Q: What surface of the target does this minibinder cover?

A: It covers a patch of strands and neighbouring loops on a TY-Chap central domain-containing protein from Cyanobacteriota. The strands present aromatic and aliphatic side chains, flanked by acidic residues. The structures are models, and computation, not measurement, decides whether a mutation strengthens binding, weakens it or leaves it alone.

Q: The target sequence is: MEFKTPGQEAVYHRILPWMHELFGEALVVFEDEPLFIVNLGSAVASTRVVPWHDYETLITTRAYVVTAIDLTPELSYYLLRENNGIYFGRFAYDSEDDIVFEHSLVGETCDRLDLNHSVATVIRIADSYDDEIVARWGGQRALDRWAS

The starting binder, 63 residues long, is: NLRRRTKALGVKLIDEYLKAKGYPPFSLFKKRVIASIQIDAGVFKDGKVNEEKFNKFMDELMK

Co-folded model of the target and the binder:
């Protein structure tokens, strides 16, 4: 694997054993990319280790909660209100009409406990919210896609 | 927009990969998610696929 920065390399190798310990068989590791996929229950999340600013490293975890959904004022207010009560991460609406949930860590200061809470929260929120959002506002559920 | 078209291309390429390998088809949701991750992972450049990276990504995912 080739890294863009020394920081990316150091952070990736530090979290790799933690990701294996935390997620076991749910973890997909890529040979050539500083990328993890965690496929647990009905939820799927990606964790990427990316260069950030001049010398720092970001660990960013994203789950796709619902795809192909129209954003209405009511859905927007719901997501904003839920964001106000969530400790790690936030809902967002991407340029492809998907509702995502994302949380990021500073790579250089991350420990195993931080990593676990970050990744596990993204997975838990995606799994917890997908059914209600689809039932009330439509879109495709996480559950329906993995069973396909 | 370029990202939307790239995602649509990714969905199509995933279908072709699954058919060629004899896997069952994926849901549209699953294909859109995988394509989005592939874009972020650099499988595509300027809306064009790197076929070696695409096949390696899919082989590792399906393992």
């Amino acid at each position: 694997m080739e890294f863009k920065t020394p920081g990316q390399e150091a952070v990736y190798h530090r979290i790799l054993p933690w990701m294996h310990e935390l997620f076991g068989e749910a973890l997909v590791v890529f040979e050539d990319e500083p990328l993890f996929i965690v496929n647990l229950g009905s939820a799927v999340a990606s964790t990427r280790v990316v260069p950030w600013h001049d010398y720092e490293t970001l660990i960013t975890t994203r789950a796709y909660v619902v795809t192909a959904i129209d954003l209405t004022p009511e859905l927007s207010y719901y997501l904003l209100r839920e964001n106000n009560g969530i400790y790690f991460g936030r809902f967002a609406y991407d340029s492809e009409d998907d509702i995502v949930f994302e949380h990021s860590l500073v790579g250089e200061t991350c420990d195993r406990l931080d990593l676990n809470h970050s990744v596990a929260t993204v997975i838990r929120i995606a799994d917890s919210y997908d059914d209600e959002i689809v039932a009330r506002w439509g879109g495709q559920r996480a559950l329906d896609r993995w069973a396909s | 927009n370029l990202r939307r078209r790239t995602k649509a291309l990714g969905v199509k390429l995933i279908d072709e990969y699954l058919k060629a390998k004899g896997y069952p088809p994926f849901s549209l949701f699953k294909k859109r998610v995988i394509a989005s991750i592939q874009i972020d992972a650099g499988v595509f450049k300027d809306g064009k696929v790197n076929e070696e990276k695409f096949n390696k990504f899919m082989d590792e995912l399906m393992k």

How do they fit together?

A: Binder helix 1 faces the target's E96, D97 and D98. Helix 2 crosses the strands around target Y64 and L35, and helix 3 lies against target F30 and E31.

Q: Each mutant is compared with the best design so far. What does K7R do in helix 1?

A: K7 rests against target E96 and forms salt bridges with it and D98. With arginine, predicted binding is stronger, and K7R is carried forward. R7 has the same partners, while binder R32 loses its links to the E96 backbone and D98. Arginine's broader charged group may suit this acidic pair, but the contacts alone don't explain the gain.

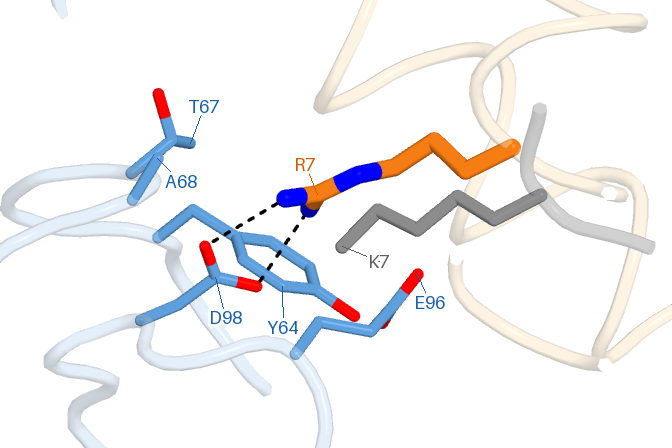
K7R near target E96 and D98, with the old side chain gray, the new one orange and target residues blue. Throughout, dashed lines are the polar contacts of just the one model drawn; the text counts only contacts that most of the models share.

Q: What about S36V in helix 2?

A: S36 touches target Y64 and hydrogen-bonds to E96. Predicted affinity decreases. Valine still meets Y64 but has no hydroxyl to offer E96, which probably accounts for the loss.

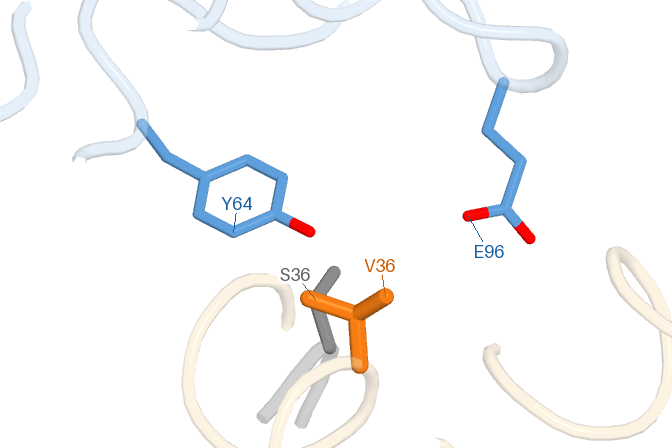
S36V beside target Y64 and E96.

Q: And R3Y, back in helix 1?

A: R3 lies against target E96 in a salt bridge. This mutant underperforms in silico. Tyrosine touches E96 without pairing charges, and binder R4 and R7 lose their hold on that glutamate too. R3 may help seat the whole basic cluster.

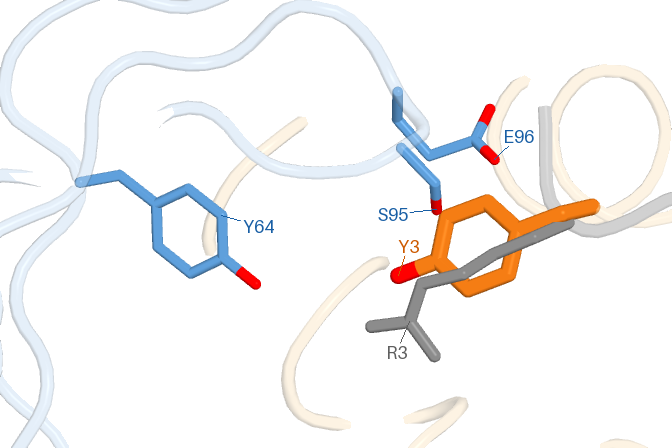
R3Y with target S95 and E96.

Q: How does F29D fare?

A: F29, in helix 2, lies across target Y64, V65, V66 and T67. Predicted binding is about the same, so phenylalanine stays. Aspartate hydrogen-bonds to T67 and forms a salt bridge with target R141, plausibly making up for the lost packing.

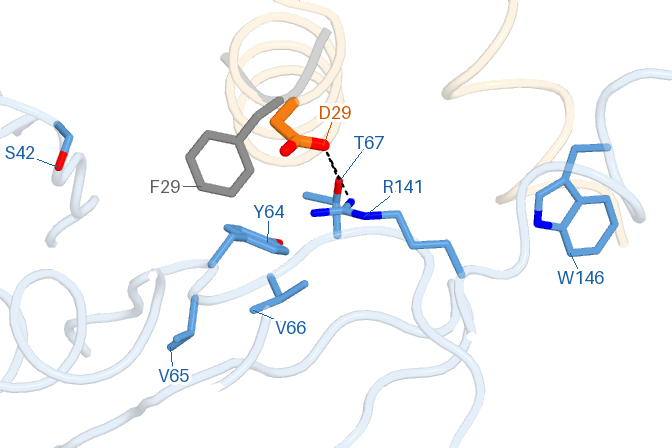
F29D among target Y64, V66, T67 and R141.

Q: What happens with R32K, a turn further along?

A: R32 leans on target T67 and hydrogen-bonds to it. Predicted binding is far weaker. The mutant cannot be placed reliably on the target, so its contacts are unknown. Since lysine keeps the charge, arginine's reach or hydrogen-bonding geometry probably matters.

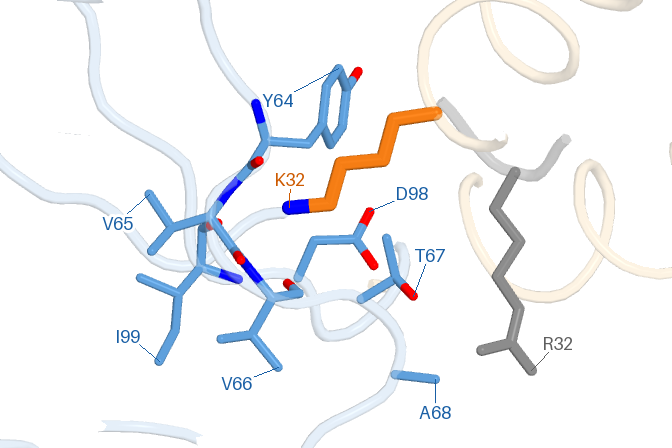
R32K laid onto the earlier design's pose, near target T67 and D98.

Q: What does R7H do?

A: R7 pairs with target E96 and D98. With histidine, predicted affinity decreases. The ring still touches E96, but the salt bridges disappear, likely because histidine is shorter and mostly uncharged.

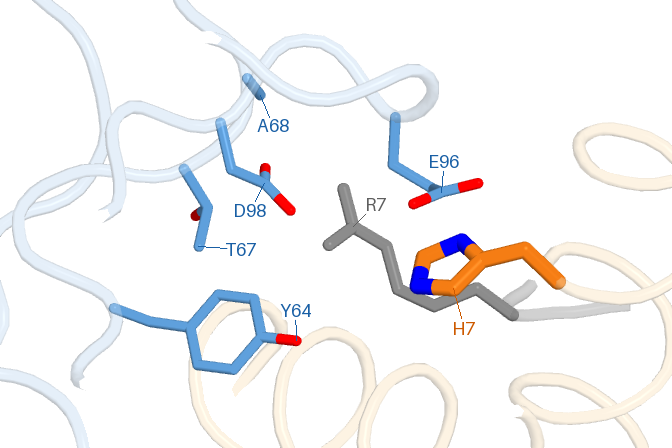
R7H near target E96 and D98.

Q: And I37Y together with I39K, in helix 2?

A: Binder I37 nestles against the target's L35, I37 and S46, while binder I39 has no consistent partner on the target. The pair underperforms in silico by a wide margin, and no trustworthy bound arrangement emerges. Tyrosine may crowd the site, or lysine may unsettle the binder's fold, but their effects can't be separated.

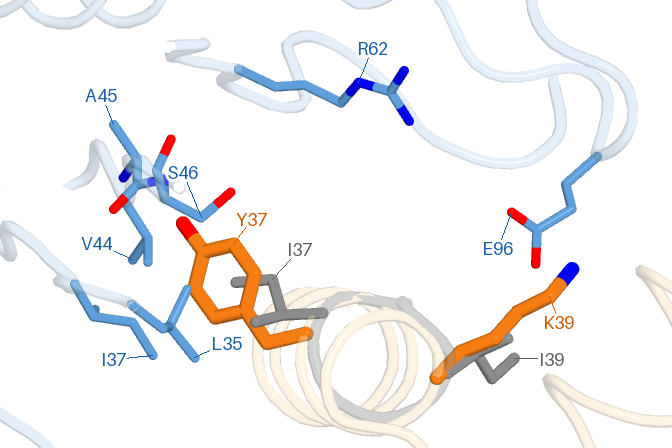
I37Y and I39K laid onto the earlier design's pose, with target L35, I37 and S46.

Q: How does R7A compare?

A: It replaces the arginine that bridges target E96 and D98. Predicted binding is weaker. Alanine makes no lasting contact, and the binder shifts: its R3 and R4 leave E96, while its S27 finds backbone hydrogen bonds at target R145 and S148. This suggests that R7 helps hold helix 1 in place.

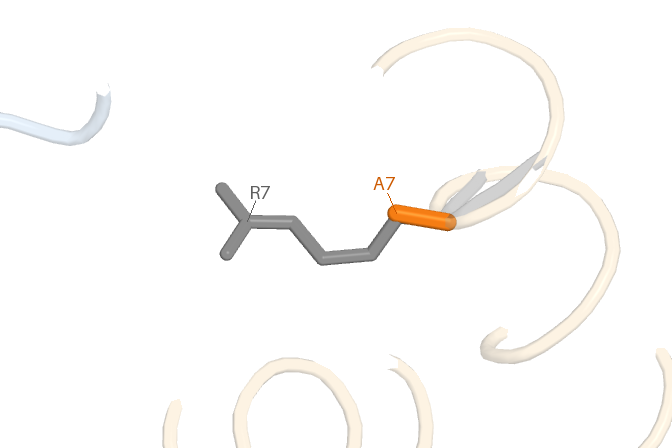
R7A, with the old binder laid onto the new pose.

Q: What about K30L in helix 2?

A: K30 only grazes target N39. Predicted affinity increases, and K30L joins K7R in the best design so far. Leucine settles against target R145 and W146, while binder F29 trades target V65 for Q140, R141 and A142. The wider packing surface is the likely benefit.

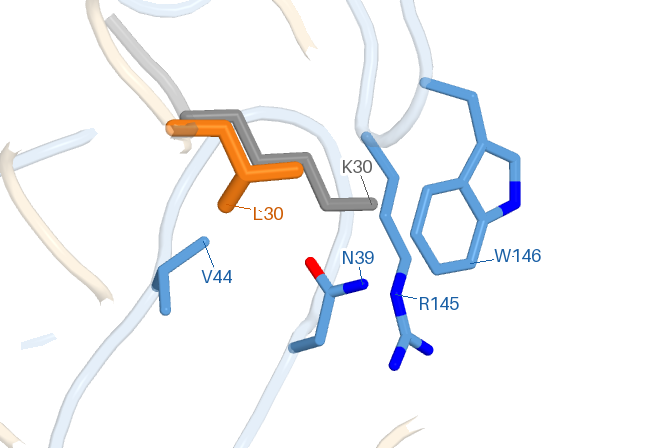
K30L with target N39, R145 and W146.

Q: And R7Y?

A: Here R7 hydrogen-bonds to the target's E96 backbone as well as pairing with E96 and D98. Predicted affinity decreases sharply. Tyrosine merely rests on E96. Binder F29 also loses target Y64, and binder R32 swaps its T67 hydrogen bond for a D98 salt bridge. A bulky neutral ring seems to both remove the charge pairing and disturb helix 2.

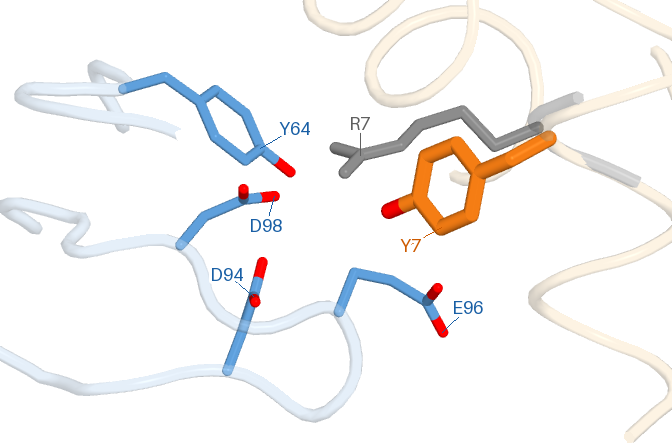
R7Y near target Y64, E96 and D98.

Q: What does E60N do in helix 3?

A: E60 touches target F30 and E31 and hydrogen-bonds to the E31 backbone, close to that residue's negative charge. Predicted affinity is essentially unchanged, and the mutation isn't kept. Asparagine retains F30 and the hydrogen bond without the repulsion. Binder K63 gains a salt bridge to E31 while K56 loses its own, so the effects may cancel.

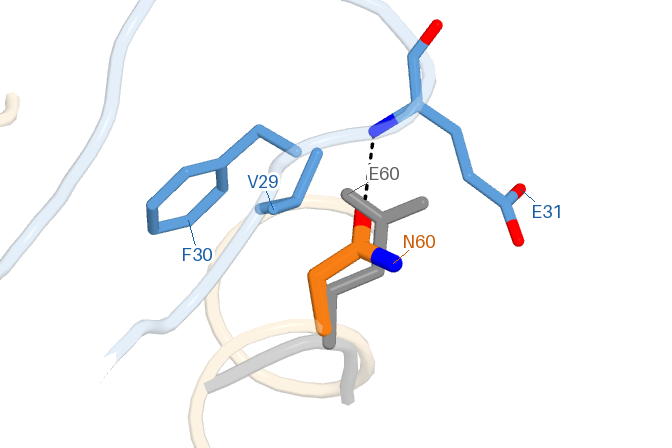
E60N beside target F30 and E31.

Q: And F57W, in the same helix?

A: F57 sits against target F30 and L35. The mutant performs about equally in silico, so F57 remains. Tryptophan keeps those partners and reaches target I37, suggesting room for a larger ring but little reward for it.

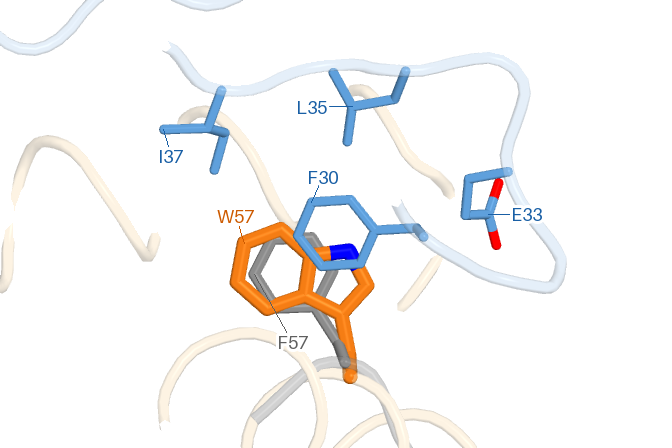
F57W with target F30, L35 and I37.

Q: What happens with R7V?

A: R7 holds target E96 and D98 by charge and bonds to the E96 backbone. The valine mutant underperforms in silico. It scarcely reaches E96, and binder R32 leaves target T67 for E96 and D98. That apparently cannot replace a long, positive side chain at position 7.

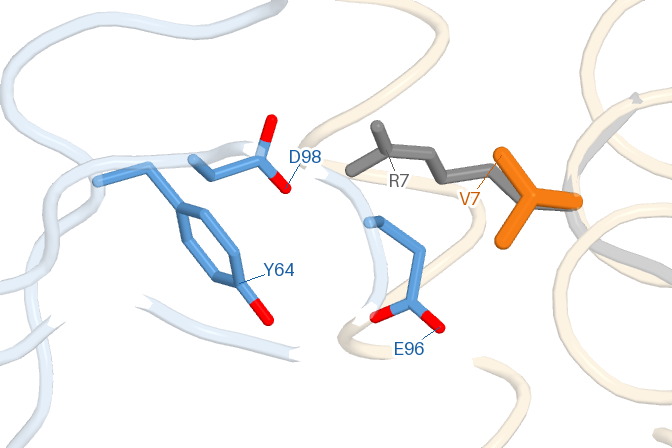
R7V near target E96 and D98.

Q: How do A41V and E60D do together?

A: A41, in helix 2, just brushes target E33 and L35, while E60 contacts target F30 and E31. Predicted binding is stronger, and both mutations are carried forward. Valine presses against E33, aspartate keeps F30 and the E31 backbone bond despite the nearby like charge, and binder L61 now meets F30. A closer fit may be responsible, though neither mutation can be credited alone.

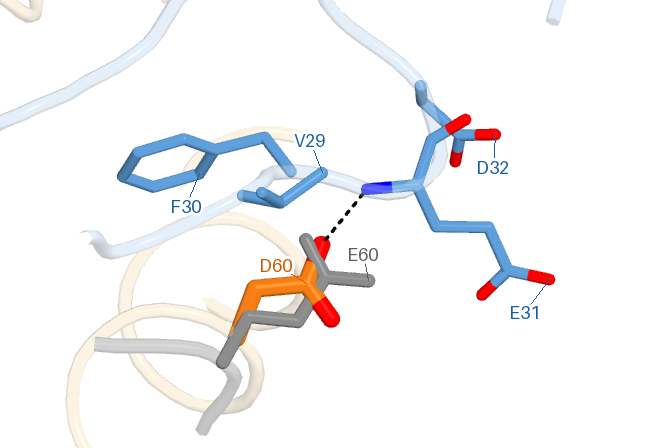
E60D beside target F30, E31 and D32.

Q: What about D60W?

A: D60 touches target F30 and bonds to the E31 backbone. Tryptophan makes predicted binding weaker. It spreads over target V29, F30 and E31 and bonds to the V29 backbone instead, while binder K56 moves its salt bridge from E31 to D32. Losing the polar links to E31 may outweigh the added packing.

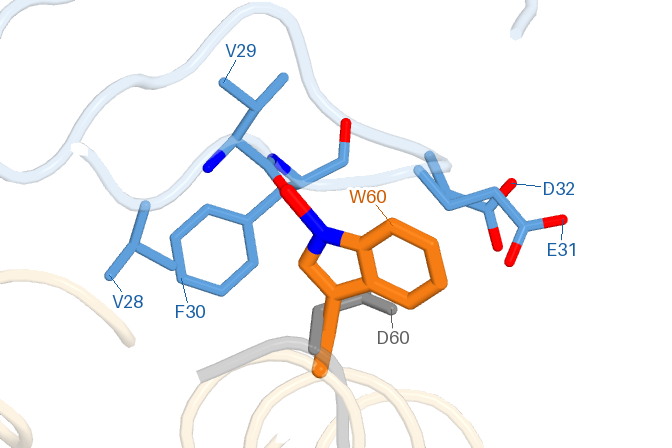
D60W with target V29, F30 and E31.

Q: And F26L, in the loop before helix 2?

A: F26 has no persistent target contact. Predicted affinity holds about level, and F26 stays. Leucine only skims target W146, so the position seems peripheral, although binder S36 loses its hydrogen bond to E96.

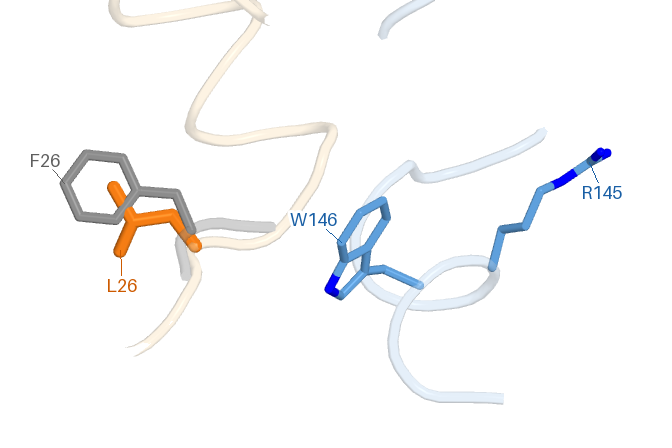
F26L near target R145 and W146.

Q: What does P24Y do in that loop?

A: P24 also lacks a regular partner on the target. Predicted binding is much the same, so proline is retained. Tyrosine finds no partner either, which probably explains the indifference.

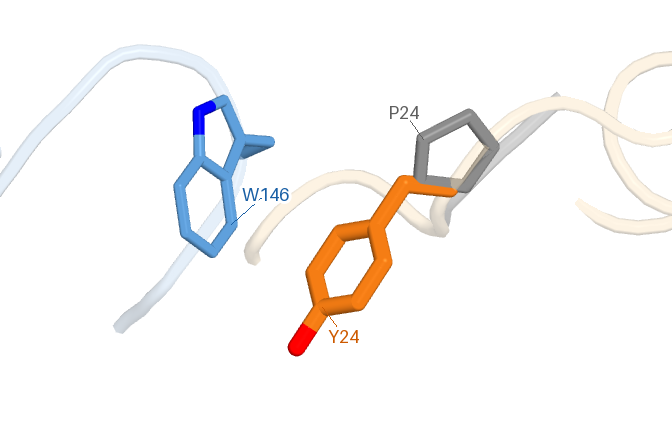
P24Y with target W146.

Q: How about L61F in helix 3?

A: L61 rests on target F30. The mutant is on a par in silico and isn't adopted. Phenylalanine also reaches target I37 and R145, and binder P25 and S27 gain hydrogen bonds to the target backbone. Why these additions bring no benefit is unclear from the contacts.

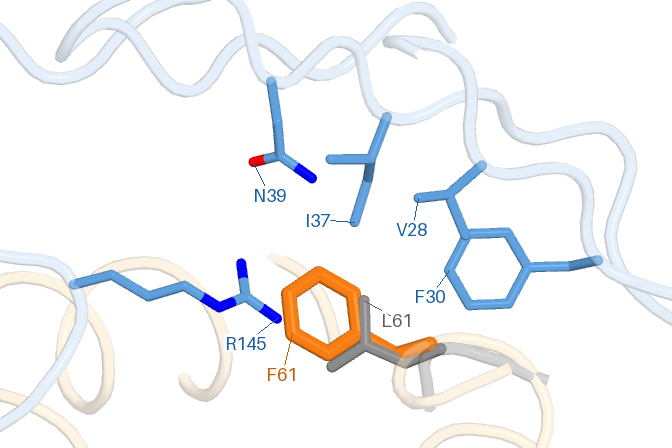
L61F among target F30, I37 and R145.

Q: Which design comes out best overall?

A: The one carrying K7R, K30L, A41V and E60D. Its predicted binding is far stronger than the starting design's, and its interface is modelled with confidence.

Its sequence is: NLRRRTRALGVKLIDEYLKAKGYPPFSLFLKRVIASIQIDVGVFKDGKVNEEKFNKFMDDLMK

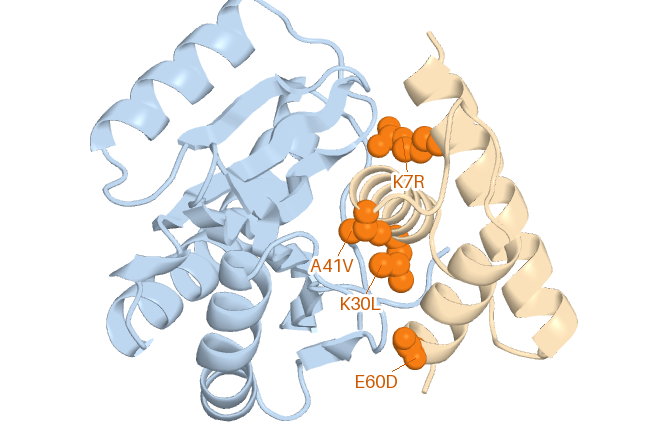
The final complex, with the target pale blue, the binder pale orange and side chains that differ from the start as orange spheres.

Q: So what does this target want from a binder?

A: The predictions favor arginines at binder positions 3, 4 and 7, facing the target's E96, D97 and D98, although R4 is supported only by its contacts. At position 7, arginine beats lysine and every small or aromatic replacement tried.

In helix 2, they favor arginine at 32 against target T67, serine at 36 near Y64 and E96, and leucine at 30 toward R145. Binder V33 and I37 provide aliphatic packing on the strands, while position 29 accepts either phenylalanine or aspartate. Around target F30, E31 and E33, they favor V41 together with D60, alongside an aromatic ring at 57 and a hydrophobic side chain at 61.

They argue against removing positive charge at 3 or 7, lysine at 32, valine at 36, tryptophan at 60, and I37Y combined with I39K. Larger side chains at 57 or 61 add contacts without increasing predicted affinity.